Q: The target is the acetolactate synthase small subunit from Buchnera aphidicola subsp. Baizongia pistaciae.

Target sequence: MKHRILSILLENESGALSRVVGLFSQRGYNIESITVAPTEDLSISKITIQTFGDKKVIEQIGKQLHKLIDVLKVTEIEDEEHFKREIMLIKINNTYDQYRKVQDITNAFRGYIISATSNISIIQLSGTNKNLDTYIEIMKKLTNIIEISRSGIISIYKN

Starting minibinder: SDEELLRFIVKVALKRIDEDPDLSKEELEEILRIIERLISYFGGSYGAEEAAEEAREKVKKRQ

Backbone model:
Amino acid sequence: MKHRILSILLENESGALSRVVGLFSQRGYNIESITVAPTEDLSISKITIQTFGDKKVIEQIGKQLHKLIDVLKVTEIEDEEHFKREIMLIKINNTYDQYRKVQDITNAFRGYIISATSNISIIQLSGTNKNLDTYIEIMKKLTNIIEISRSGIISIYKN
Amino acid sequence: SDEELLRFIVKVALKRIDEDPDLSKEELEEILRIIERLISYFGGSYGAEEAAEEAREKVKKRQ
């Protein structure tokens, strides 16, 4: 049992996304995150779903997805063949003597403070989901996190 | 203190390296770059430099 990622190419037809999500819901499959956006061909969208399961469950999900009329292709994302990225917006208390530390940590992660008041900073960070998790853990130690907004994972073939 | 925060950050990074066998070479190197940038920003100490060396050794073993 581990975290697994499926990439699904889907025709942009009314109800197509609902049928994909409905399959997961009907069969009780876990959805930890889901991302959808058009590809370079605007008639086709790419869905990236992060789930939790063993290999047999993921293979069964793939077979069931291929039976949907709108689904063109299903691929399990593997680290050796794909880059994976996620964007996060995070709002923190940023008061007193901590502003410079927040800026330095954010810069170390190649993130950006996109908005700041005397009490609040909003930070944009992109990276692997694991790097974003690490940044969150550090910020929890340093200050209070007010809000986190994460996009979900996107992927692209390395080749 | 800044040193305590830096040690915590490096500890978190080392734990991620140890507990995630699926980290790619590129991901491991990015973790090292993050640690090195933080040491530069916060100022090095014997403890921070020792922790950075431990991180480099762990990455080398994974390669």

A: All structures and binding outcomes here are computed predictions, not measurements.

Q: What does R37->Q do in the binder's second helix?

A: Predicted binding is improved, and this mutant becomes the running best. The arginine hydrogen-bonds to the backbone of target A108 but lies against target R110, another positive charge. Glutamine gives up that bond and still touches A108. Relief from the repulsion plausibly outweighs the lost bond.

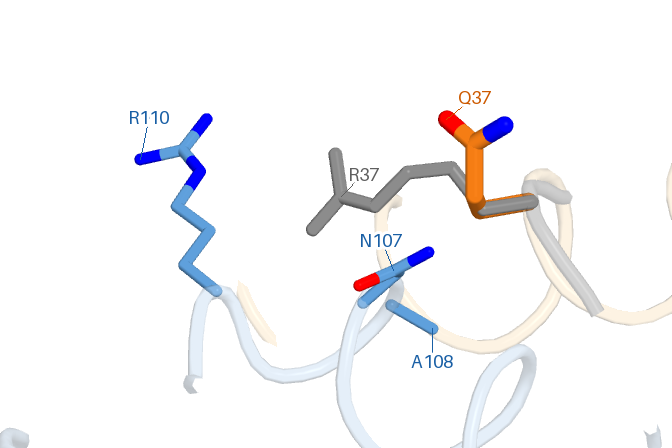
R37->Q with target N107, A108 and R110, showing the old side chain in gray, the new one in orange and target residues in blue. The close-ups each come from a single predicted structure, whose polar contacts are dashed; the discussion ignores those that don't recur across predictions.

Q: And F42->N, farther along that helix?

A: This mutant is a poorer predicted binder, so F42 stays. The phenylalanine rests against target K101, D104 and I105, whereas asparagine finds no lasting partner. A small polar side chain probably cannot replace the ring's cover over I105 and the carbon chain of K101.

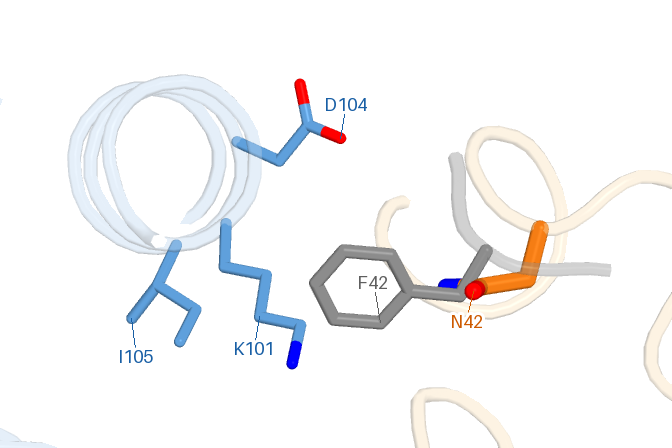
F42->N with target K101, D104 and I105.

Q: What about V12->R and R16->Y in the first helix, D22->R in the following loop and E26->W in the second helix?

A: Predicted binding is greatly reduced, and none is kept. Binder R12 adds a hydrogen bond to target T134, Y16 bonds to target T128 instead of N131 and T134, and R22 pairs with target E80. However, W26 loses the salt bridge to target R85, and binder D20 loses its bridge to target K130. New contacts need not add up to a better interface, though no single edit can be blamed.

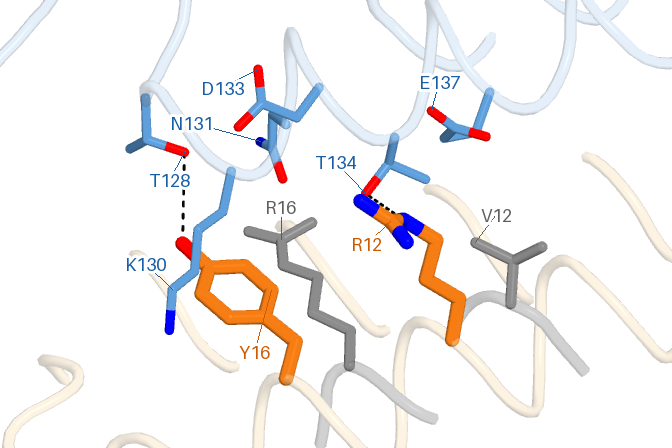
R16->Y and V12->R with target T128, K130, N131, D133, T134 and E137.

Q: How do I9->L in the first helix and L38->F in the second fare?

A: They make a poorer predicted binder and are dropped. Leucine keeps isoleucine's contacts with target I105 and I138. At binder position 38, phenylalanine stays on target A108 but trades I105 for F109 and I138. Binder D2 also loses its salt bridge to target K101. Both edits remain hydrophobic, so shape may matter in this patch.

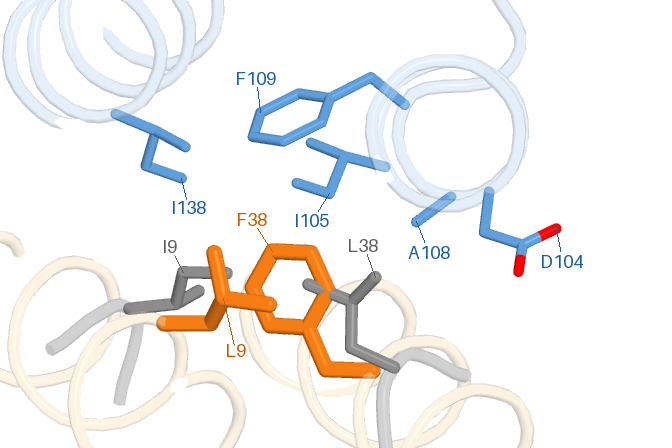
L38->F and I9->L with target D104, I105, A108, F109 and I138.

Q: What happens with Q37->K?

A: Predicted binding is essentially unchanged, and Q37 stays. Lysine touches target A108 as glutamine does, without the original arginine's close approach to target R110. This suggests that where a positive charge lands matters more than its mere presence.

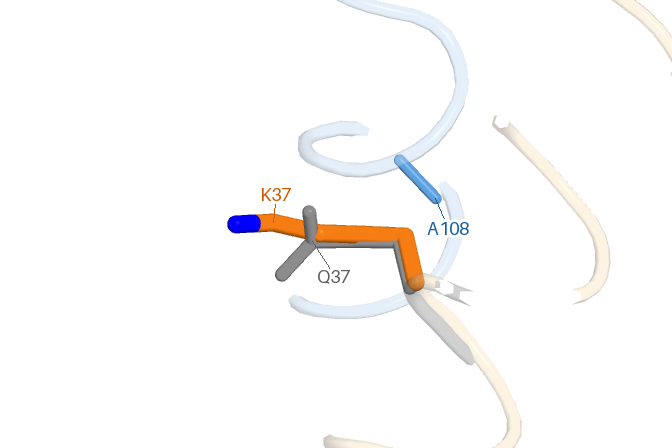
Q37->K with target A108.

Q: And F8->Q in the first helix with Y41->S in the second?

A: Predicted binding is about the same, so neither is adopted. Binder F8 lies against target E137 and K141, while glutamine only grazes K141. Serine keeps tyrosine's contact with target D104 but loses N107. Binder V12 gains contacts with target I138 and K141, which may help offset the missing rings.

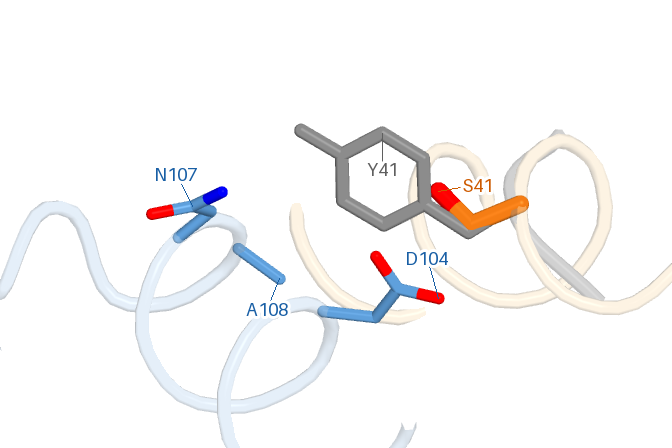
Y41->S with target D104, N107 and A108.

Q: What does E27->F do, early in the second helix?

A: It leaves predicted binding about unchanged and is not kept. The glutamate sits near the like-charged target D79, whereas phenylalanine leans on target K130 and N131. That looks helpful, but binder R16 loses its contacts with those same two residues, so the effects may cancel.

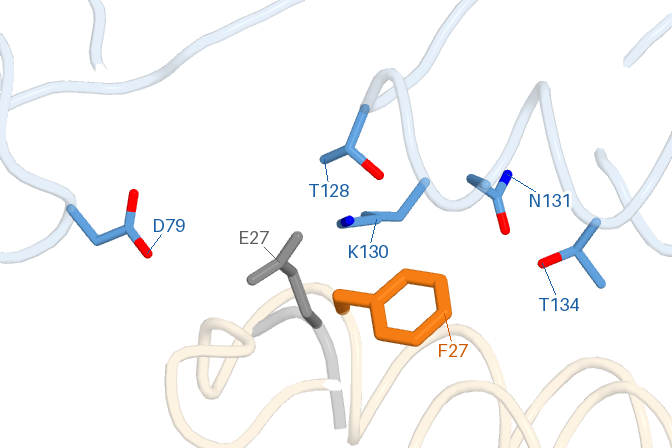
E27->F with target D79, T128, K130, N131 and T134.

Q: How about V12->E alone?

A: Predicted binding is reduced, and V12 stays. Valine sits against target E137, while glutamate hardly reaches it. An acid probably suits this acidic neighbor less well than a compact nonpolar group does. Elsewhere, binder E26 switches its salt bridge from target R85 to K158.

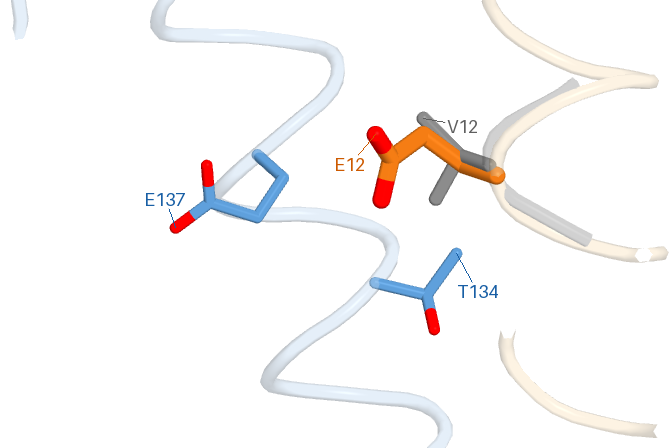
V12->E with target T134 and E137.

Q: And E27->D?

A: This is a slightly better predicted binder and becomes the running best. Shorter by one carbon, aspartate avoids the close approach to target D79, hydrogen-bonds to target T128 and touches K130. Binder R16 also gains a salt bridge to target E137. Better placement of the same charge may explain the small gain.

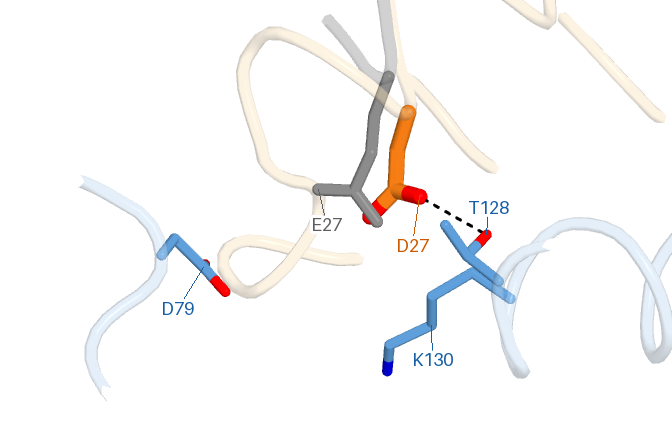
E27->D with target D79, T128 and K130.

Q: What comes of R16->N with S45->D, at the end of the second helix?

A: Predicted binding is probably reduced, so the running best stands. Asparagine keeps the hydrogen bond to target T134 and touches K130, but loses arginine's salt bridge to target E137 and contact with D133. Binder position 45 has no stable contact either way. The pair leaves each edit's share unclear.

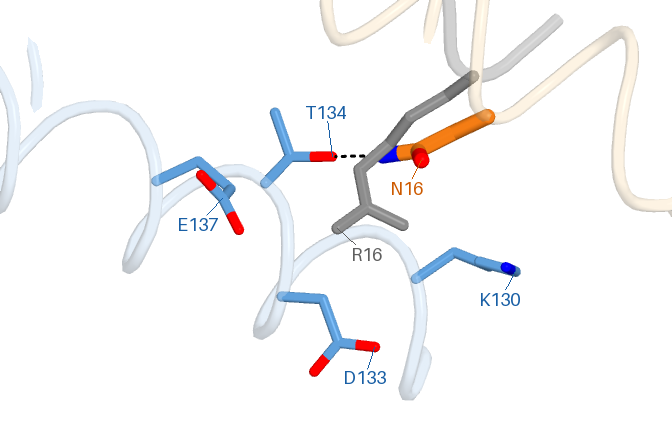
R16->N with target K130, D133, T134 and E137.

Q: And R16->S with E26->S?

A: Predicted binding is roughly unchanged, and neither is carried forward. The salt bridges to target E137 and R85 both disappear, leaving binder S16 just brushing target K130 and T134, and S26 just brushing target F83. The contacts do not readily explain why this costs so little.

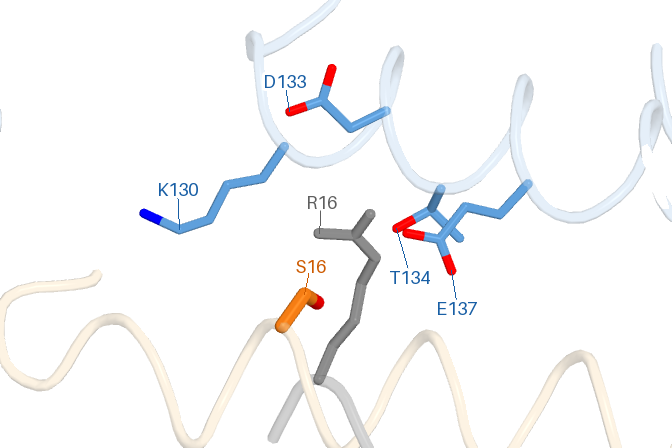
R16->S with target K130, D133, T134 and E137.

Q: What about R16->N with I31->S, in the second helix?

A: Predicted binding is improved, and both edits enter the running best. Binder N16 replaces arginine's salt bridge to target E137 with a hydrogen bond, still bonds to T134 and touches K130. Binder I31 has no steady partner, but serine's hydroxyl bonds to target N131. Since R16->N brings no gain alongside S45->D, S31 may be the important difference, though it is not tested alone.

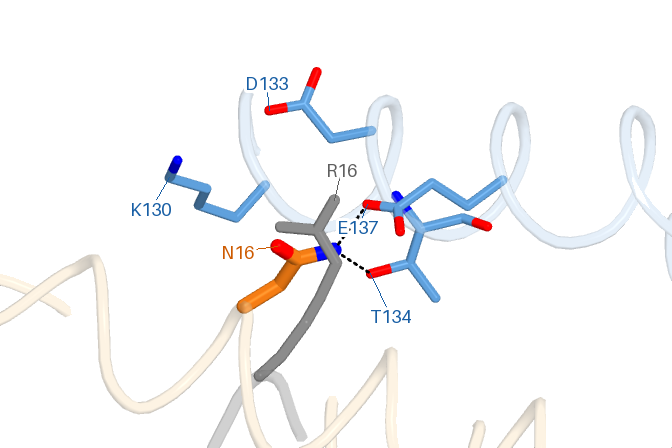
R16->N with target K130, D133, T134 and E137.

Q: What does Y41->D do?

A: The mutant is a far poorer predicted binder and is set aside. Tyrosine rests against target D104, but with aspartate the binder cannot be placed reliably on the target. Repulsion between the acids is conceivable in this design, yet there are no trustworthy new contacts to explain the drop.

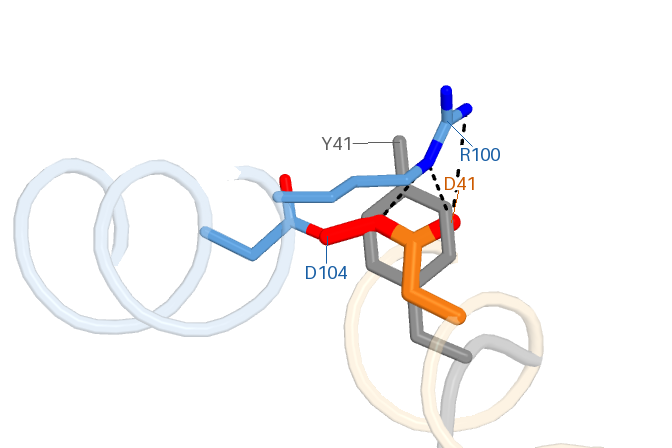
Y41->D with target R100 and D104, the old binder laid onto the new pose.

Q: And Y41->M?

A: Predicted binding holds about level, and the running best keeps Y41. Methionine lies against target D104 much as tyrosine does, so this contact does not seem to require an aromatic ring or a hydroxyl.

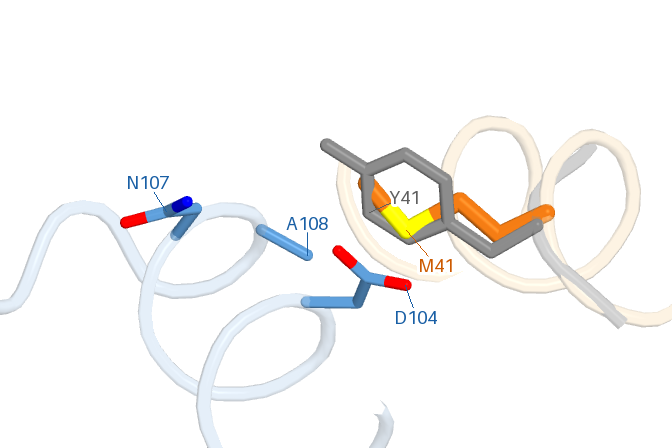
Y41->M with target D104, N107 and A108.

Q: How do N16->Y, D27->E and Y41->E fare with A55->V in the third helix?

A: Together they reduce predicted binding, and all are dropped. Binder Y16 spreads over target K130, D133, T134 and E137 but loses the hydrogen bond to T134. E27 gives up the salt bridge that D27 now makes with target R85 and approaches target D79. E41 puts another acid beside target D104, while position 55 stays off the interface. The like-charge pairings may contribute, but their effects cannot be separated from the rest.

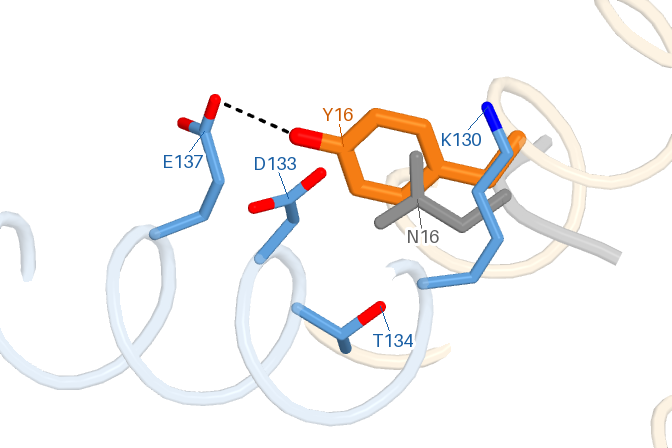
N16->Y with target K130, D133, T134 and E137.

Q: What about S45->D by itself?

A: Predicted binding is effectively unchanged, so S45 remains. Neither side chain keeps contact with the target. This hints that the probable loss from the earlier pairing owes more to R16->N in that setting.

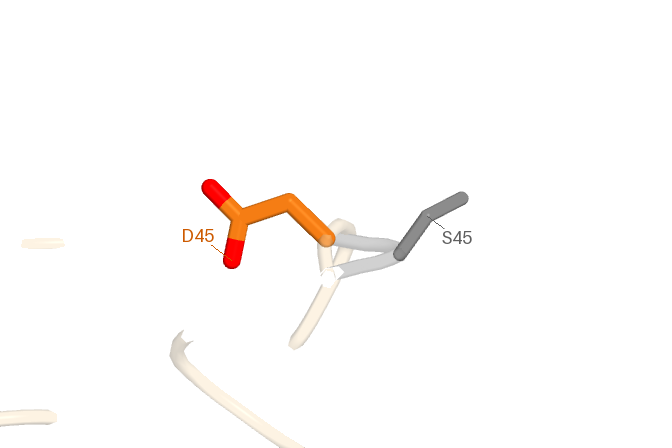
S45->D, with no target residue close enough to be drawn.

Q: What happens with P21->D in the loop, E26->D and Y41->D in the second helix, and R62->Y in the third?

A: This mutant is a better predicted binder, and all four edits join the running best. Binder D26 retains glutamate's contact with target F83 and salt bridge to K158, while positions 21 and 62 have no steady contacts before or after. D41 exchanges tyrosine's packing for a like-charge approach to target D104. Elsewhere, binder K25 gains a backbone hydrogen bond to target E80, and binder I34 reaches target A108.

These contacts do not clearly explain the gain. Y41->D alone greatly reduces predicted binding, so its effect appears to depend on the accompanying edits.

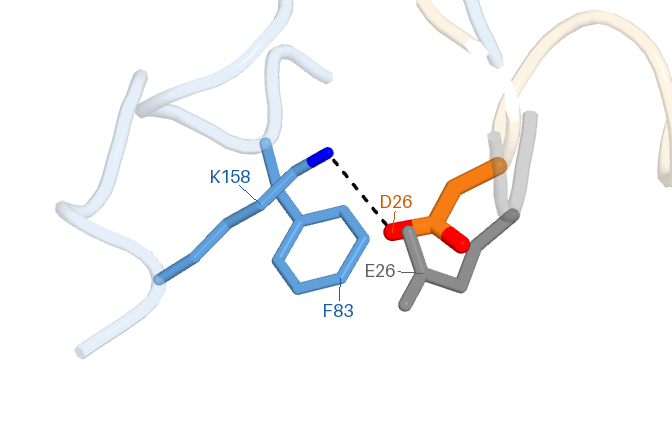
E26->D with target F83 and K158.

Q: And D22->N, in the loop?

A: Predicted binding is sharply reduced, so D22 stays. The aspartate forms a salt bridge with target K2, despite lying against target D79. Asparagine is similar in size but neutral, and holds no target contact. The binder shifts, and its N16 loses the hydrogen bond to target T134. The loop's negative charge may help set the binder's position.

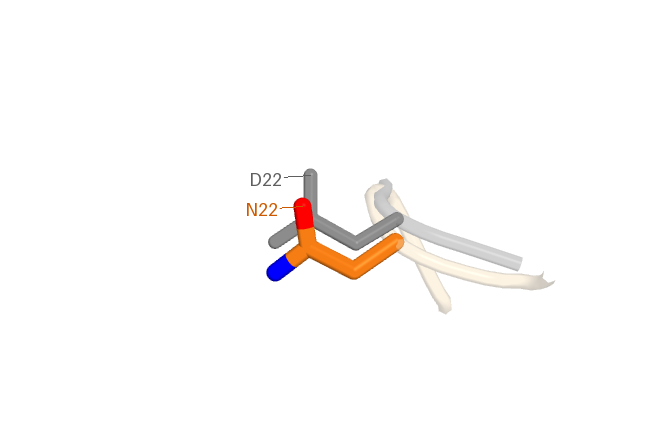
D22->N, the old binder laid onto the new pose, with no target residue close enough to be drawn.

Q: What does D20->E do in the same loop?

A: Predicted binding is much the same, and D20 is retained. Both acids sit near target D79. Glutamate loses the contact with target K130, but binder N16 and E19 pick up that lysine, possibly compensating.

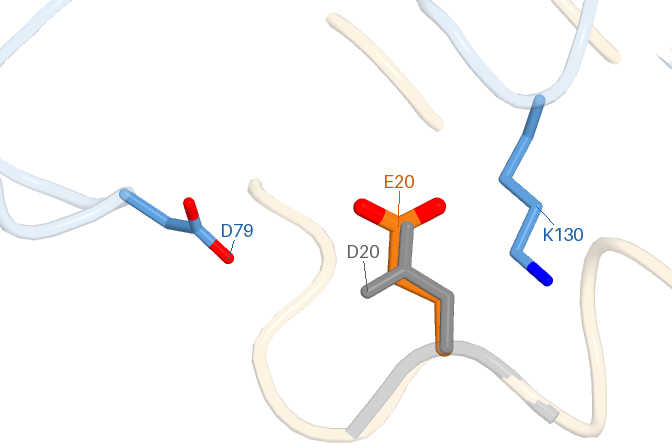
D20->E with target D79 and K130.

Q: Which design is best overall?

A: It carries R16->N, P21->D, E26->D, E27->D, I31->S, R37->Q, Y41->D and R62->Y. It is a far better predicted binder than the start, with a confidently modelled interface.

Final sequence: SDEELLRFIVKVALKNIDEDDDLSKDDLEESLRIIEQLISDFGGSYGAEEAAEEAREKVKKYQ

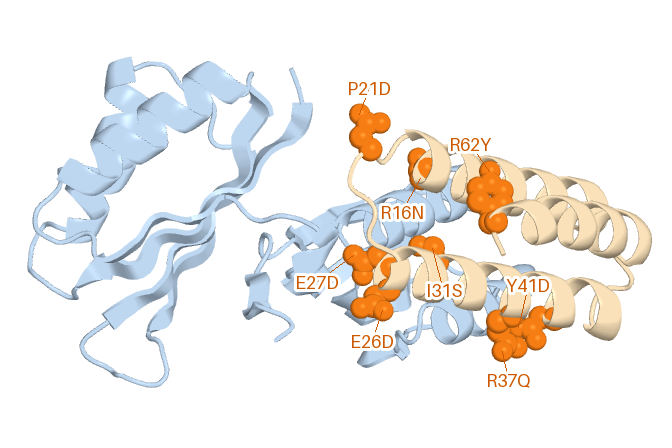
The whole final complex, with the target pale blue, the binder pale orange and side chains that differ from the start as orange spheres.

Q: What does this target want from a binder?

A: The predictions favor nonpolar side chains at binder I9, I34 and L38, covering target I105, A108, F109 and I138. They also prefer valine to glutamate at binder position 12, and phenylalanine to asparagine at 42, although F42 makes no steady contact in the final model.

Around that patch they favor short polar groups, with binder N16 and S31 together bonding to target T134, E137 and N131, and a side chain at 37, such as glutamine, that touches target A108 without crowding R110. Binder aspartates at 22, 26 and 27 pair with target K2, K158 and R85, respectively, and the evidence for needing the charge is strongest at 22.

They argue against neutralizing binder D22, restoring arginine at 37 or reshaping the hydrophobic face with I9->L plus L38->F. Binder position 41 accepts several side chains, but aspartate there is best avoided as a lone edit, since it is tolerated only alongside the edits at 21, 26 and 62.